# Sequence variants of a minibinder against CheW

The target was the bacterial chemotaxis protein CheW.

Target sequence: MDPSAVGEQILQLVSFTLEKEEYAVDILKVQEINRITEITKVPNAPDYVEGVINLRGKVIPVIHLRKKFGLYHKDSDDSSRIIIMDINGITYGIIVDSVSEVLRIPAGTVEPAPPMAATMSSRFIQGIAKLENRLIILIDIDKLIGEAV

Starting binder sequence: EPEFKKVKVSKEKVPRVFEAYNALLRRLDEGADSISFEDVSDILGDDDDGDEDYYPYAYYRDYYGNNYLYYRRRR

Folding the sequences together gives this model.
């Protein structure tokens, strides 16, 4: 019998959708979630930068995650959300197609991305979680946004 | 002042925290313009550990069955 206990970290995630796929980020990164509001375009920004919003007097850059992933553009609808995140000490708004729920996932059940999924930029994918009938792609948002260099 | 704290809690508190987070998310479907995860403590009320500078954001269960919440400092 091993007297040293093996603890299991429970990942706390906010899940969201892009097209038909479900993704999730560490809840630690999320400050608030807003309905889509008017976004002011910024000239000469990268194409995935939708613009800026005024969040209680603070100007926040807004990133369109579909464009960052290279997915087909889709106009926002009533389900679209801006997830306000703390990413590498900077506040960003991240546009997603919808926000699903807060999830608890045992870290030990997270599997590495399958080889076919490795053709995506795998540096920001932490793994794949299975939740009954759902596959959820776990994202390291710091790496995803930080790769703009 | 630490940015994060780990606090031992009863196992019954953990699902209540996640229910509170999901209740916040449902407010967006019900017409709210925004929700802030710092407000989870308002839904929890007396079940918050009474430290007004922190809110619970993560969960850990050790091998012995002890339950912990991780708290983050409010901004």
């Amino acid at each position: 019998m091993d007297p040293s206990a093996v603890g299991e970290q429970i990942l706390q995630l906010v899940s969201f959708t892009l097209e038909k796929e479900e993704y999730a980020v560490d809840i630690l990164k999320v400050q608030e979630i807003n309905r889509i509001t008017e976004i002011t375009k910024v000239p000469n920004a990268p194409d995935y930068v939708e613009g800026v919003i005024n969040l209680r007097g603070k100007v926040i850059p807004v990133i369109h995650l579909r464009k960052k992933f290279g997915l087909y553009h889709k106009d926002s609808d009533d389900s679209s959300r801006i997830i306000i995140m703390d990413i590498n000490g900077i506040t960003y708004g991240i546009i997603v197609d919808s926000v699903s729920e807060v999830l608890r996932i045992p870290a030990g059940t997270v599997e590495p991305a399958p080889p076919m999924a490795a053709t995506m930029s795998s540096r920001f994918i932490q793994g794949i979680a299975k939740l009954e009938n759902r596959l959820i792609i776990l994202i390291d948002i710091d790496k995803l946004i930080g790769e703009a260099v | 002042e630490p940015e994060f704290k780990k606090v031992k809690v009863s196992k019954e508190k953990v699902p209540r925290v996640f229910e509170a987070y999901n209740a916040l998310l449902r407010r967006l479907d019900e017409g709210a313009d925004s929700i802030s995860f710092e407000d989870v403590s308002d839904i929890l009320g007396d079940d918050d550990d009474g430290d007004e500078d922190y809110y619970p954001y993560a969960y850990y269960r050790d091998y012995y069955g002890n339950n912990y919440l991780y708290y983050r400092r409010r901004r």

All structures and effects on binding described here were computational predictions, and none was measured.

## 1. Binder positions 18 and 35

The first variant changed phenylalanine 18 to tyrosine and isoleucine 35 to phenylalanine in the starting design, the initial reference. Phe18, in the first helix, had touched target Gln12, Val102 and Arg104. Ile35, in the second strand, had rested against target Ile33 and paired with its backbone.

The variant was predicted to be a far weaker binder and was dropped. It could not be placed reliably on CheW, possibly because the larger side chains crowded the interface.

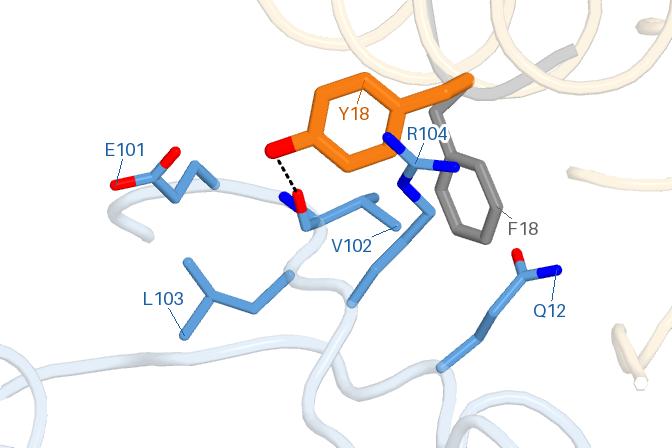
Phenylalanine 18 (gray) to tyrosine (orange), with target Gln12, Val102 and Arg104 (blue). Only one of the repeated predictions is pictured each time, with dashes for its possible hydrogen bonds; the text follows the consensus of the predictions, so the two can differ.

## 2. Binder positions 33 and 59

The mutations were aspartate 33 to threonine and tyrosine 59 to threonine. Loop residue Asp33 had shared a backbone hydrogen bond with target Arg35, while Tyr59, in the third strand, had lain against target Ile10.

Against the reference, this variant won on predicted binding and replaced it. Thr33 kept the backbone bond, and Thr59 contacted target Gln12, adding side-chain and backbone hydrogen bonds. These may have helped, although neither mutation was tested alone.

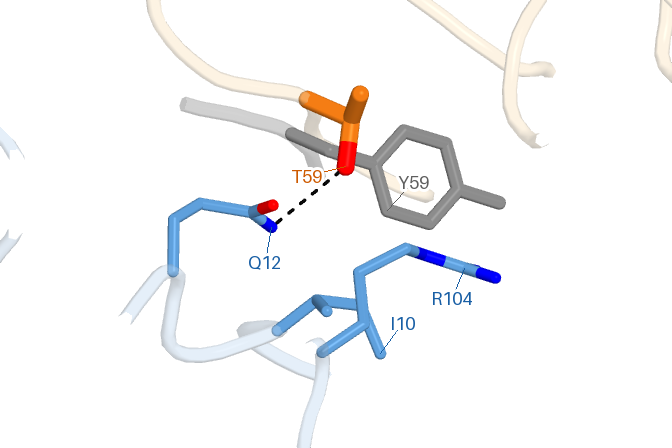
Tyrosine 59 to threonine, with target Ile10, Gln12 and Arg104.

## 3. Binder positions 28 and 63

Leucine 28 to glutamate was combined with tyrosine 63 to tryptophan. Leu28, in the first helix, had contacted target Ile33 and Arg81 and made a backbone hydrogen bond to Arg35. Loop residue Tyr63 had only grazed target Gly7.

With both mutations in place, predicted affinity was much lower, and the reference stood. No dependable bound arrangement emerged. Burying a charge beside the nonpolar target Ile33 was a plausible cause.

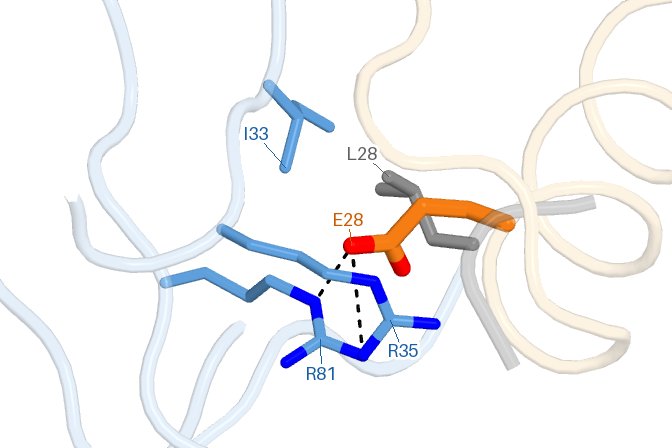
Leucine 28 to glutamate, with target Ile33, Arg35 and Arg81.

## 4. Binder positions 34 and 37

This variant changed serine 34 to tyrosine and phenylalanine 37 to tyrosine. Ser34, in the second strand, had touched target Asn34. Phe37, in the second helix, had sat among target Val14, Ile27, Val30 and Ile33, bonding backbone to backbone with Gln31.

The modelled interaction was weaker than that of the reference, which was retained. Tyr34 reached target Glu32, Asn34 and Arg56, and Tyr37 added target Val102. Despite the wider contact, a hydroxyl in this hydrophobic patch may have been costly.

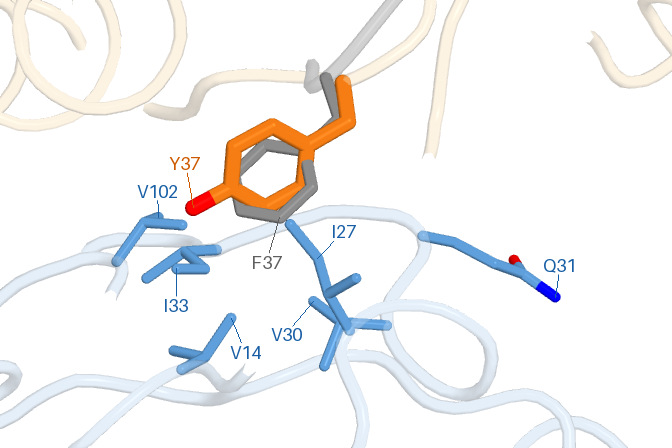
Phenylalanine 37 to tyrosine, with target Val14, Ile27, Val30, Ile33 and Val102.

## 5. Binder positions 4 and 25

Phenylalanine 4 to aspartate was paired with leucine 25 to alanine. Phe4, in the first strand, had brushed target Leu28, and Leu25, in the first helix, had leaned on target Val99 and Glu101.

Predicted to be much the weaker binder, the variant was set aside. Its placement was uncertain, but both mutations removed nonpolar surface that had probably helped seat the binder.

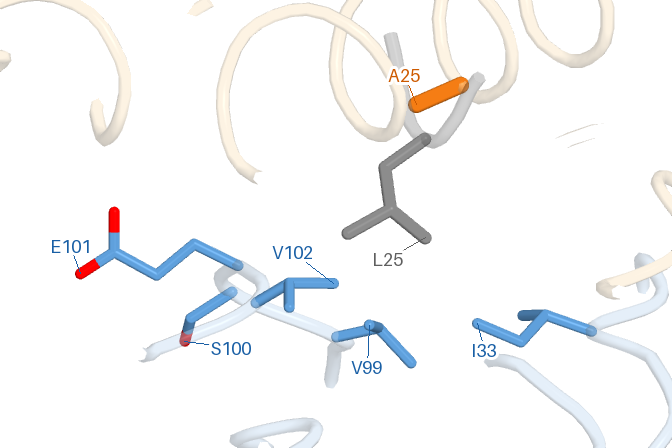
Leucine 25 to alanine, with target Val99 and Glu101.

## 6. Binder positions 33 and 37

The mutations were threonine 33 to isoleucine and phenylalanine 37 to methionine. Thr33 had bonded to the backbone of target Arg35, and Phe37 had occupied the hydrophobic patch around target Ile27.

The variant roughly tied on predicted binding, leaving the reference unchanged. Both positions kept their backbone bonds. Met37 touched target Ile27, Val30, Gln31 and Ile33 but not Val14, and binder Thr59 lost its hydrogen bonds to target Gln12. A flexible nonpolar chain apparently could stand in for the ring.

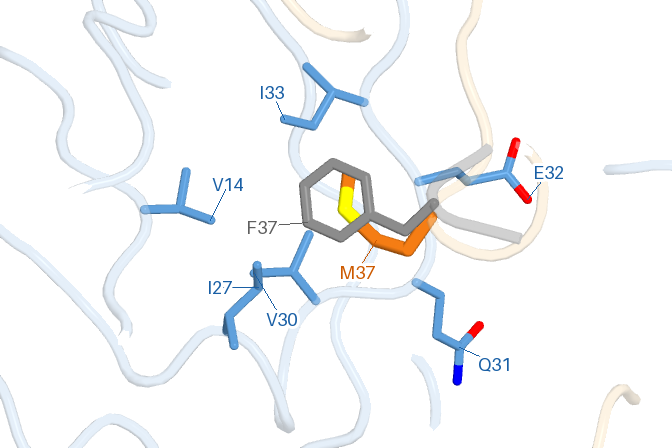
Phenylalanine 37 to methionine, with target Val14, Ile27, Val30 and Ile33.

## 7. Binder positions 25 and 63

This variant changed leucine 25 to tyrosine and tyrosine 63 to phenylalanine. Leu25 had contacted target Val99 and Glu101, whereas Tyr63 had scarcely reached target Gly7.

Once these mutations were present, computed affinity fell sharply, and neither was kept. No well-defined complex was obtained. Together with the alanine variant, this suggested that position 25 needed a side chain of about leucine's size.

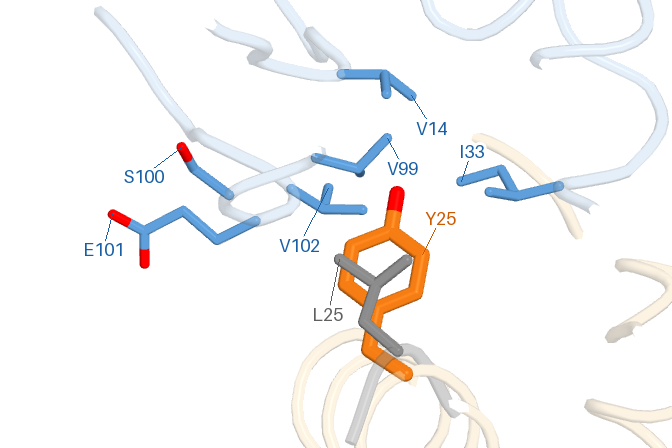
Leucine 25 to tyrosine, with target Ile33, Val99, Glu101 and Val102.

## 8. Binder positions 32 and 72

Alanine 32 to glutamate accompanied arginine 72 to methionine. Loop residue Ala32 had made a backbone hydrogen bond to target Arg35. Arg72, in the fourth strand, had bonded to the backbone of target Leu28.

Carrying both, the binder formed a weaker predicted interaction, so the reference remained. Glu32 preserved its backbone bond, but Met72 made no lasting contact. Methionine's side chain cannot donate a hydrogen bond, which may explain the decline.

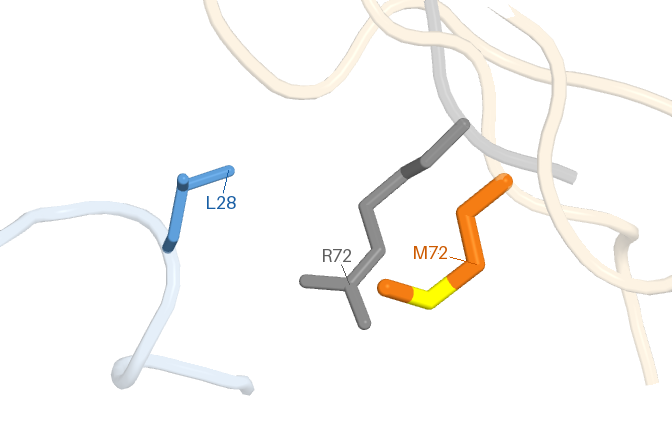
Arginine 72 to methionine, with target Leu28.

## 9. Binder positions 18 and 37

The mutations were phenylalanine 18 to arginine and phenylalanine 37 to lysine. Phe18 had covered target Val102, Leu103 and Arg104, and Phe37 had met target Val14, Ile27, Val30 and Ile33.

The variant was expected to bind far more weakly and was discarded. Its contacts could not be assigned reliably. Lysine presumably suited the hydrophobic patch poorly, and Arg18 may have repelled target Arg104.

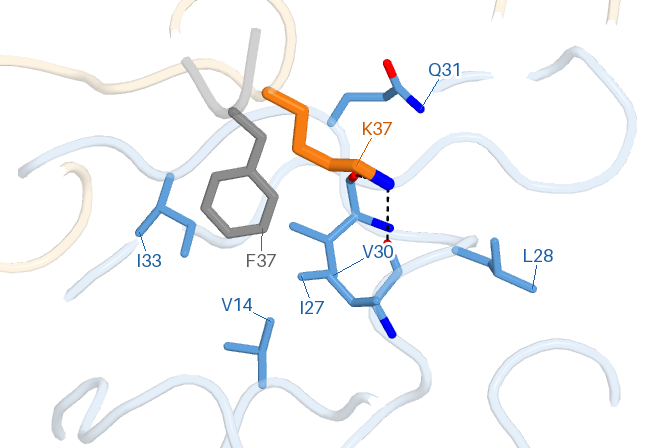
Phenylalanine 37 to lysine, with target Val14, Ile27, Val30 and Ile33.

## 10. Binder positions 18 and 58

Phenylalanine 18 to asparagine was combined with alanine 58 to histidine. Phe18 had lain along target Val102 to Arg104, and Ala58, in the third strand, had lightly touched target Gln12.

Predicted binding was about level with the reference, which stayed. Asn18 contacted target Val102 and Arg104, hydrogen bonding to the Val102 backbone. His58 bonded to target Gln12 and the Ile10 backbone, and binder Thr59 to target Arg104. These polar contacts may have offset the missing ring.

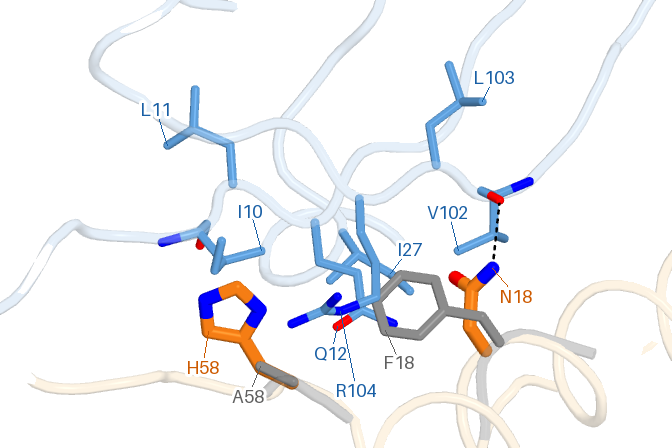
Phenylalanine 18 to asparagine and alanine 58 to histidine, with target Ile10, Gln12, Val102 and Arg104.

## 11. Binder positions 21 and 57

This variant changed tyrosine 21 to glutamine and tyrosine 57 to leucine. Tyr21, in the first helix, had touched target Ile27 and Val102, and Tyr57, in the third strand, target Leu28.

With the pair installed, predicted affinity was higher, and the variant became the reference. Gln21 retained target Val102, while Leu57 contacted both Ile27 and Leu28 of the target. Binder Phe37 exchanged target Ile33 for Val102, binder Arg72 bonded to the target Val30 backbone, and binder Arg75 gained a salt bridge with target Asp86. Removing two bulky rings may have let the surfaces settle together.

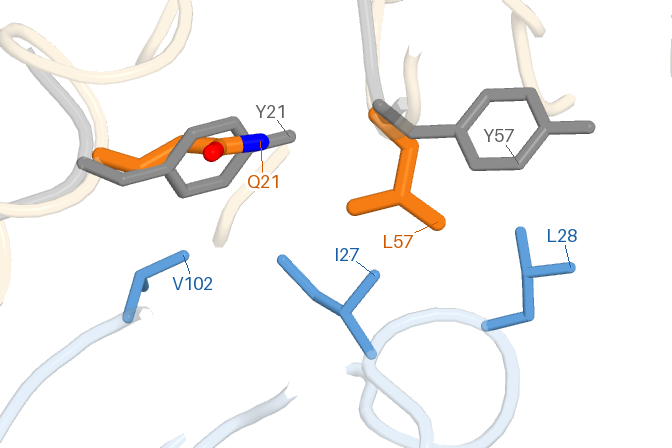
Tyrosine 57 to leucine and tyrosine 21 to glutamine, with target Ile27, Leu28 and Val102.

## 12. Binder positions 31 and 59

Glycine 31 to tyrosine was paired with threonine 59 to tyrosine. Loop residue Gly31 had skimmed target Arg35, and Thr59 had hydrogen bonded to target Gln12 and Arg104.

The modelled interaction was stronger, making this the new reference. Tyr31 remained marginal to the interface. Tyr59 regained target Ile10 and kept the backbone bond to Gln12. Binder Val14 and Asp29 gained backbone hydrogen bonds to target Arg104 and Arg35, respectively. Because the opposite mutation at position 59 had also accompanied a gain, the benefit probably depended on the other residues present.

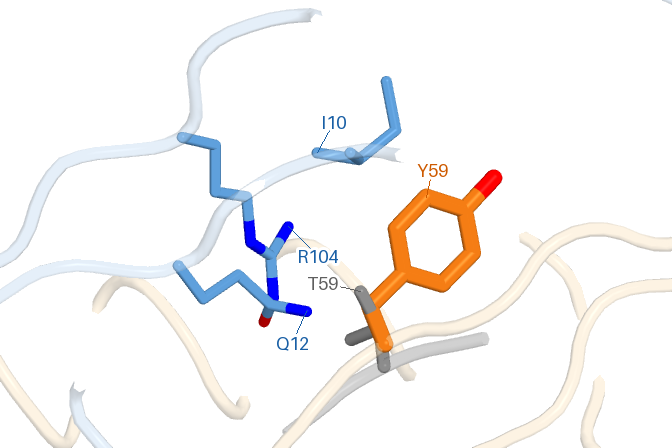
Threonine 59 to tyrosine, with target Ile10, Gln12 and Arg104.

## 13. Binder positions 18 and 57

The mutations were phenylalanine 18 to glutamine and leucine 57 to methionine. Phe18 had spanned target Val102 to Arg104, and Leu57 target Ile27 and Leu28.

The variant was the weaker predicted binder and was not pursued. Met57 kept both contacts. Gln18 hydrogen bonded to target Arg104 and the Val102 backbone but gave up packing against Val102 and Leu103, and binder Val14 lost its bond to target Arg104. The ring's loss may have gone uncompensated here, unlike in variant 10.

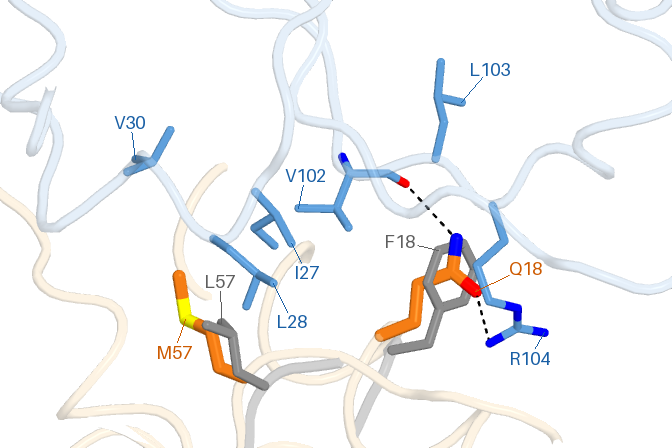
Phenylalanine 18 to glutamine and leucine 57 to methionine, with target Ile27, Leu28, Val102 and Arg104.

## 14. Binder positions 4 and 33

Phenylalanine 4 to tyrosine accompanied threonine 33 to aspartate. Phe4 had rested on target Leu28, and Thr33 had paired with the target Arg35 backbone.

Predicted binding was essentially tied, and the reference was kept. Both contacts persisted. Position 33 bonded through its main chain, which probably explained its tolerance of different side chains.

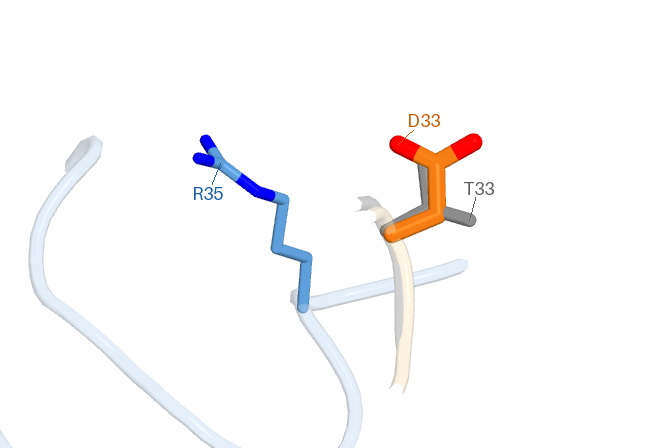
Threonine 33 to aspartate, with target Arg35.

## 15. Binder positions 14 and 35

This variant changed valine 14 to arginine and isoleucine 35 to leucine. Binder Val14, in the first helix, had made a backbone hydrogen bond to target Arg104. Ile35 had engaged target Ile33 through both backbone and side chain.

After these changes, expected affinity was far lower, and the reference stood. Arg14 hardly reached target Arg104, and Leu35 kept only its backbone bond. Binder Leu25 also lost target Val99. Charge repulsion and the loss of isoleucine's strand-favoring branched shape were both plausible causes.

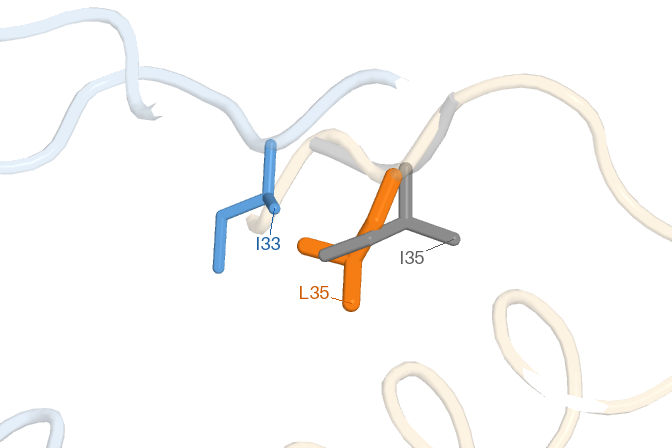
Isoleucine 35 to leucine, with target Ile33.

## 16. Binder positions 25 and 32

Leucine 25 to serine was combined with alanine 32 to tyrosine. Leu25 had touched target Val99 and Glu101, and Ala32 had made a backbone bond to target Arg35.

The resulting binder formed a weaker computed interaction and was dropped. Ser25 reached only target Glu101, and Tyr32 lost the backbone bond. Binder Gln21 and Asn22 bonded to target Arg104 in place of binder Val14, while binder Phe18 left target Val102 and Leu103. The new hydrogen bonds apparently did not repay the lost nonpolar contact.

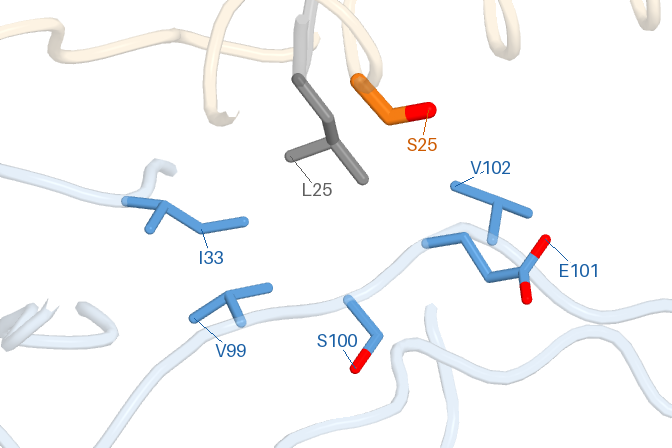
Leucine 25 to serine, with target Val99, Glu101 and Val102.

## 17. Binder positions 22 and 38

The mutations were asparagine 22 to aspartate and glutamate 38 to lysine. Asn22, in the first helix, had touched target Val102 and bonded to its backbone. Glu38, in the second helix, had lacked a consistent target partner.

The variant drew about even on predicted binding and was not adopted. Asp22 formed a salt bridge with target Arg104, Lys38 stayed unengaged, and binder Phe18 traded target Val102 and Leu103 for Gln12. The salt bridge may have balanced the lost contacts.

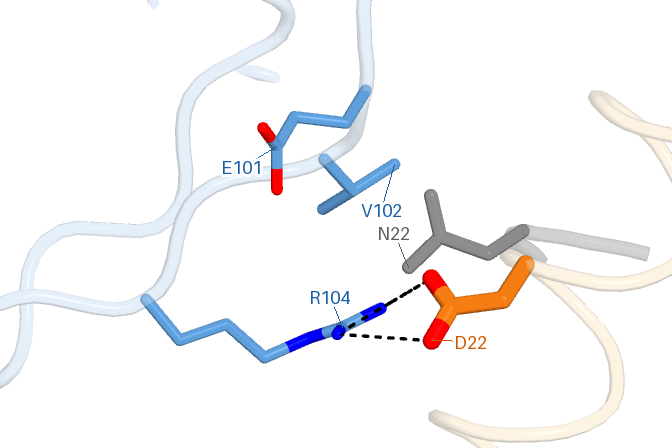
Asparagine 22 to aspartate, with target Glu101, Val102 and Arg104.

## 18. Binder positions 30 and 63

Glutamate 30 to aspartate was paired with tyrosine 63 to glutamate. Glu30, in the first helix, and Tyr63 had made only glancing contact with target Arg35 and Val6, respectively.

With both present, predicted affinity was about the same, and the reference was retained. Asp30 still just reached target Arg35, and Glu63 had no persistent contact. Both positions seemed too peripheral to matter much.

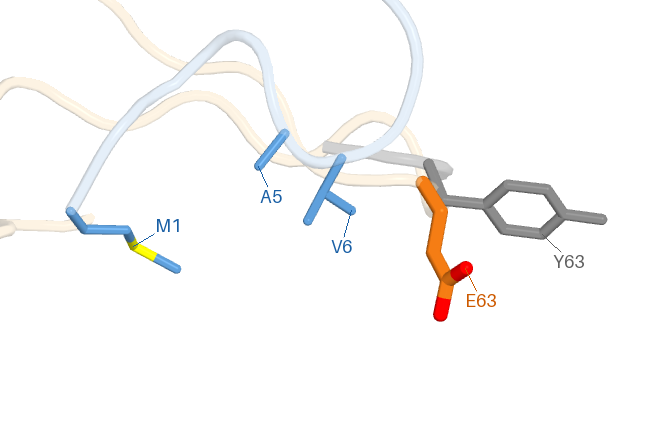
Tyrosine 63 to glutamate, with target Met1, Ala5 and Val6.

## 19. Binder positions 22 and 28

This variant changed asparagine 22 to phenylalanine and leucine 28 to aspartate. Asn22 had bonded to the target Val102 backbone, and binder Leu28 had nestled against target Ile33 and Arg81.

The predicted interaction was far weaker than that of the reference, which was kept. No trustworthy binding geometry was found. As in variant 3, an acidic residue at position 28 was a likely liability, although the bulky Phe22 may have contributed.

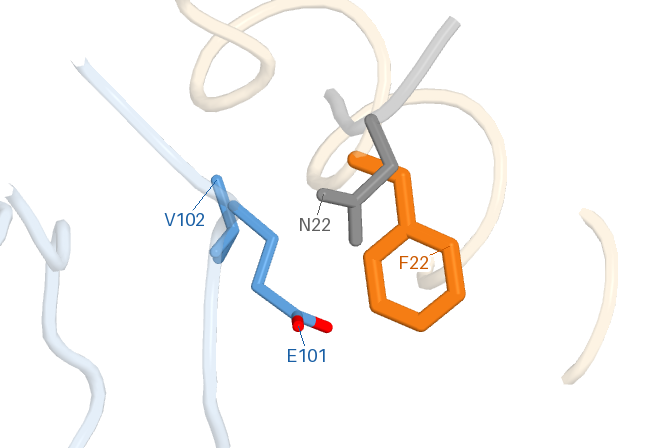
Asparagine 22 to phenylalanine, overlaid on the reference pose, with target Glu101 and Val102.

## What the predictions favored

Variant 12 was the best design overall, with far better predicted binding than the start. Its net mutations were tyrosine 21 to glutamine, glycine 31 to tyrosine, aspartate 33 to threonine and tyrosine 57 to leucine.

Final binder sequence: EPEFKKVKVSKEKVPRVFEAQNALLRRLDEYATSISFEDVSDILGDDDDGDEDYYPLAYYRDYYGNNYLYYRRRR

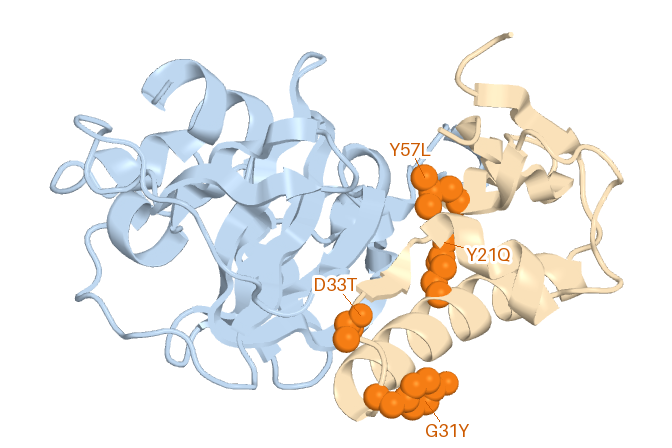
The final complex, with CheW pale blue, the binder pale orange and side chains differing from the start as orange spheres.

Because mutations came in pairs, individual preferences remained inferences. The predictions favored backbone pairing with target Gln31, Ile33 and Arg35, surrounded by well-fitted nonpolar side chains. On the binder, these were Leu25 against target Val99, Leu28 and Ile35 against target Ile33, and phenylalanine or methionine at position 37 against target Ile27 and Val30. Binder Phe18 suited target Val102 to Arg104, although asparagine was tolerated alongside binder His58, and the binder's Gln21 and Leu57 together were preferred to two tyrosines.

Around this core, the predictions favored polar partners: binder Arg72 for the target backbone at Leu28 and Val30, and asparagine or aspartate at binder position 22 for target Val102 or Arg104. Binder positions 30, 33, 38 and 63 appeared permissive. The changes to avoid were charge at binder positions 28 and 37, a hydroxyl at 37, a much smaller or larger residue at 25, and a differently shaped side chain at 35.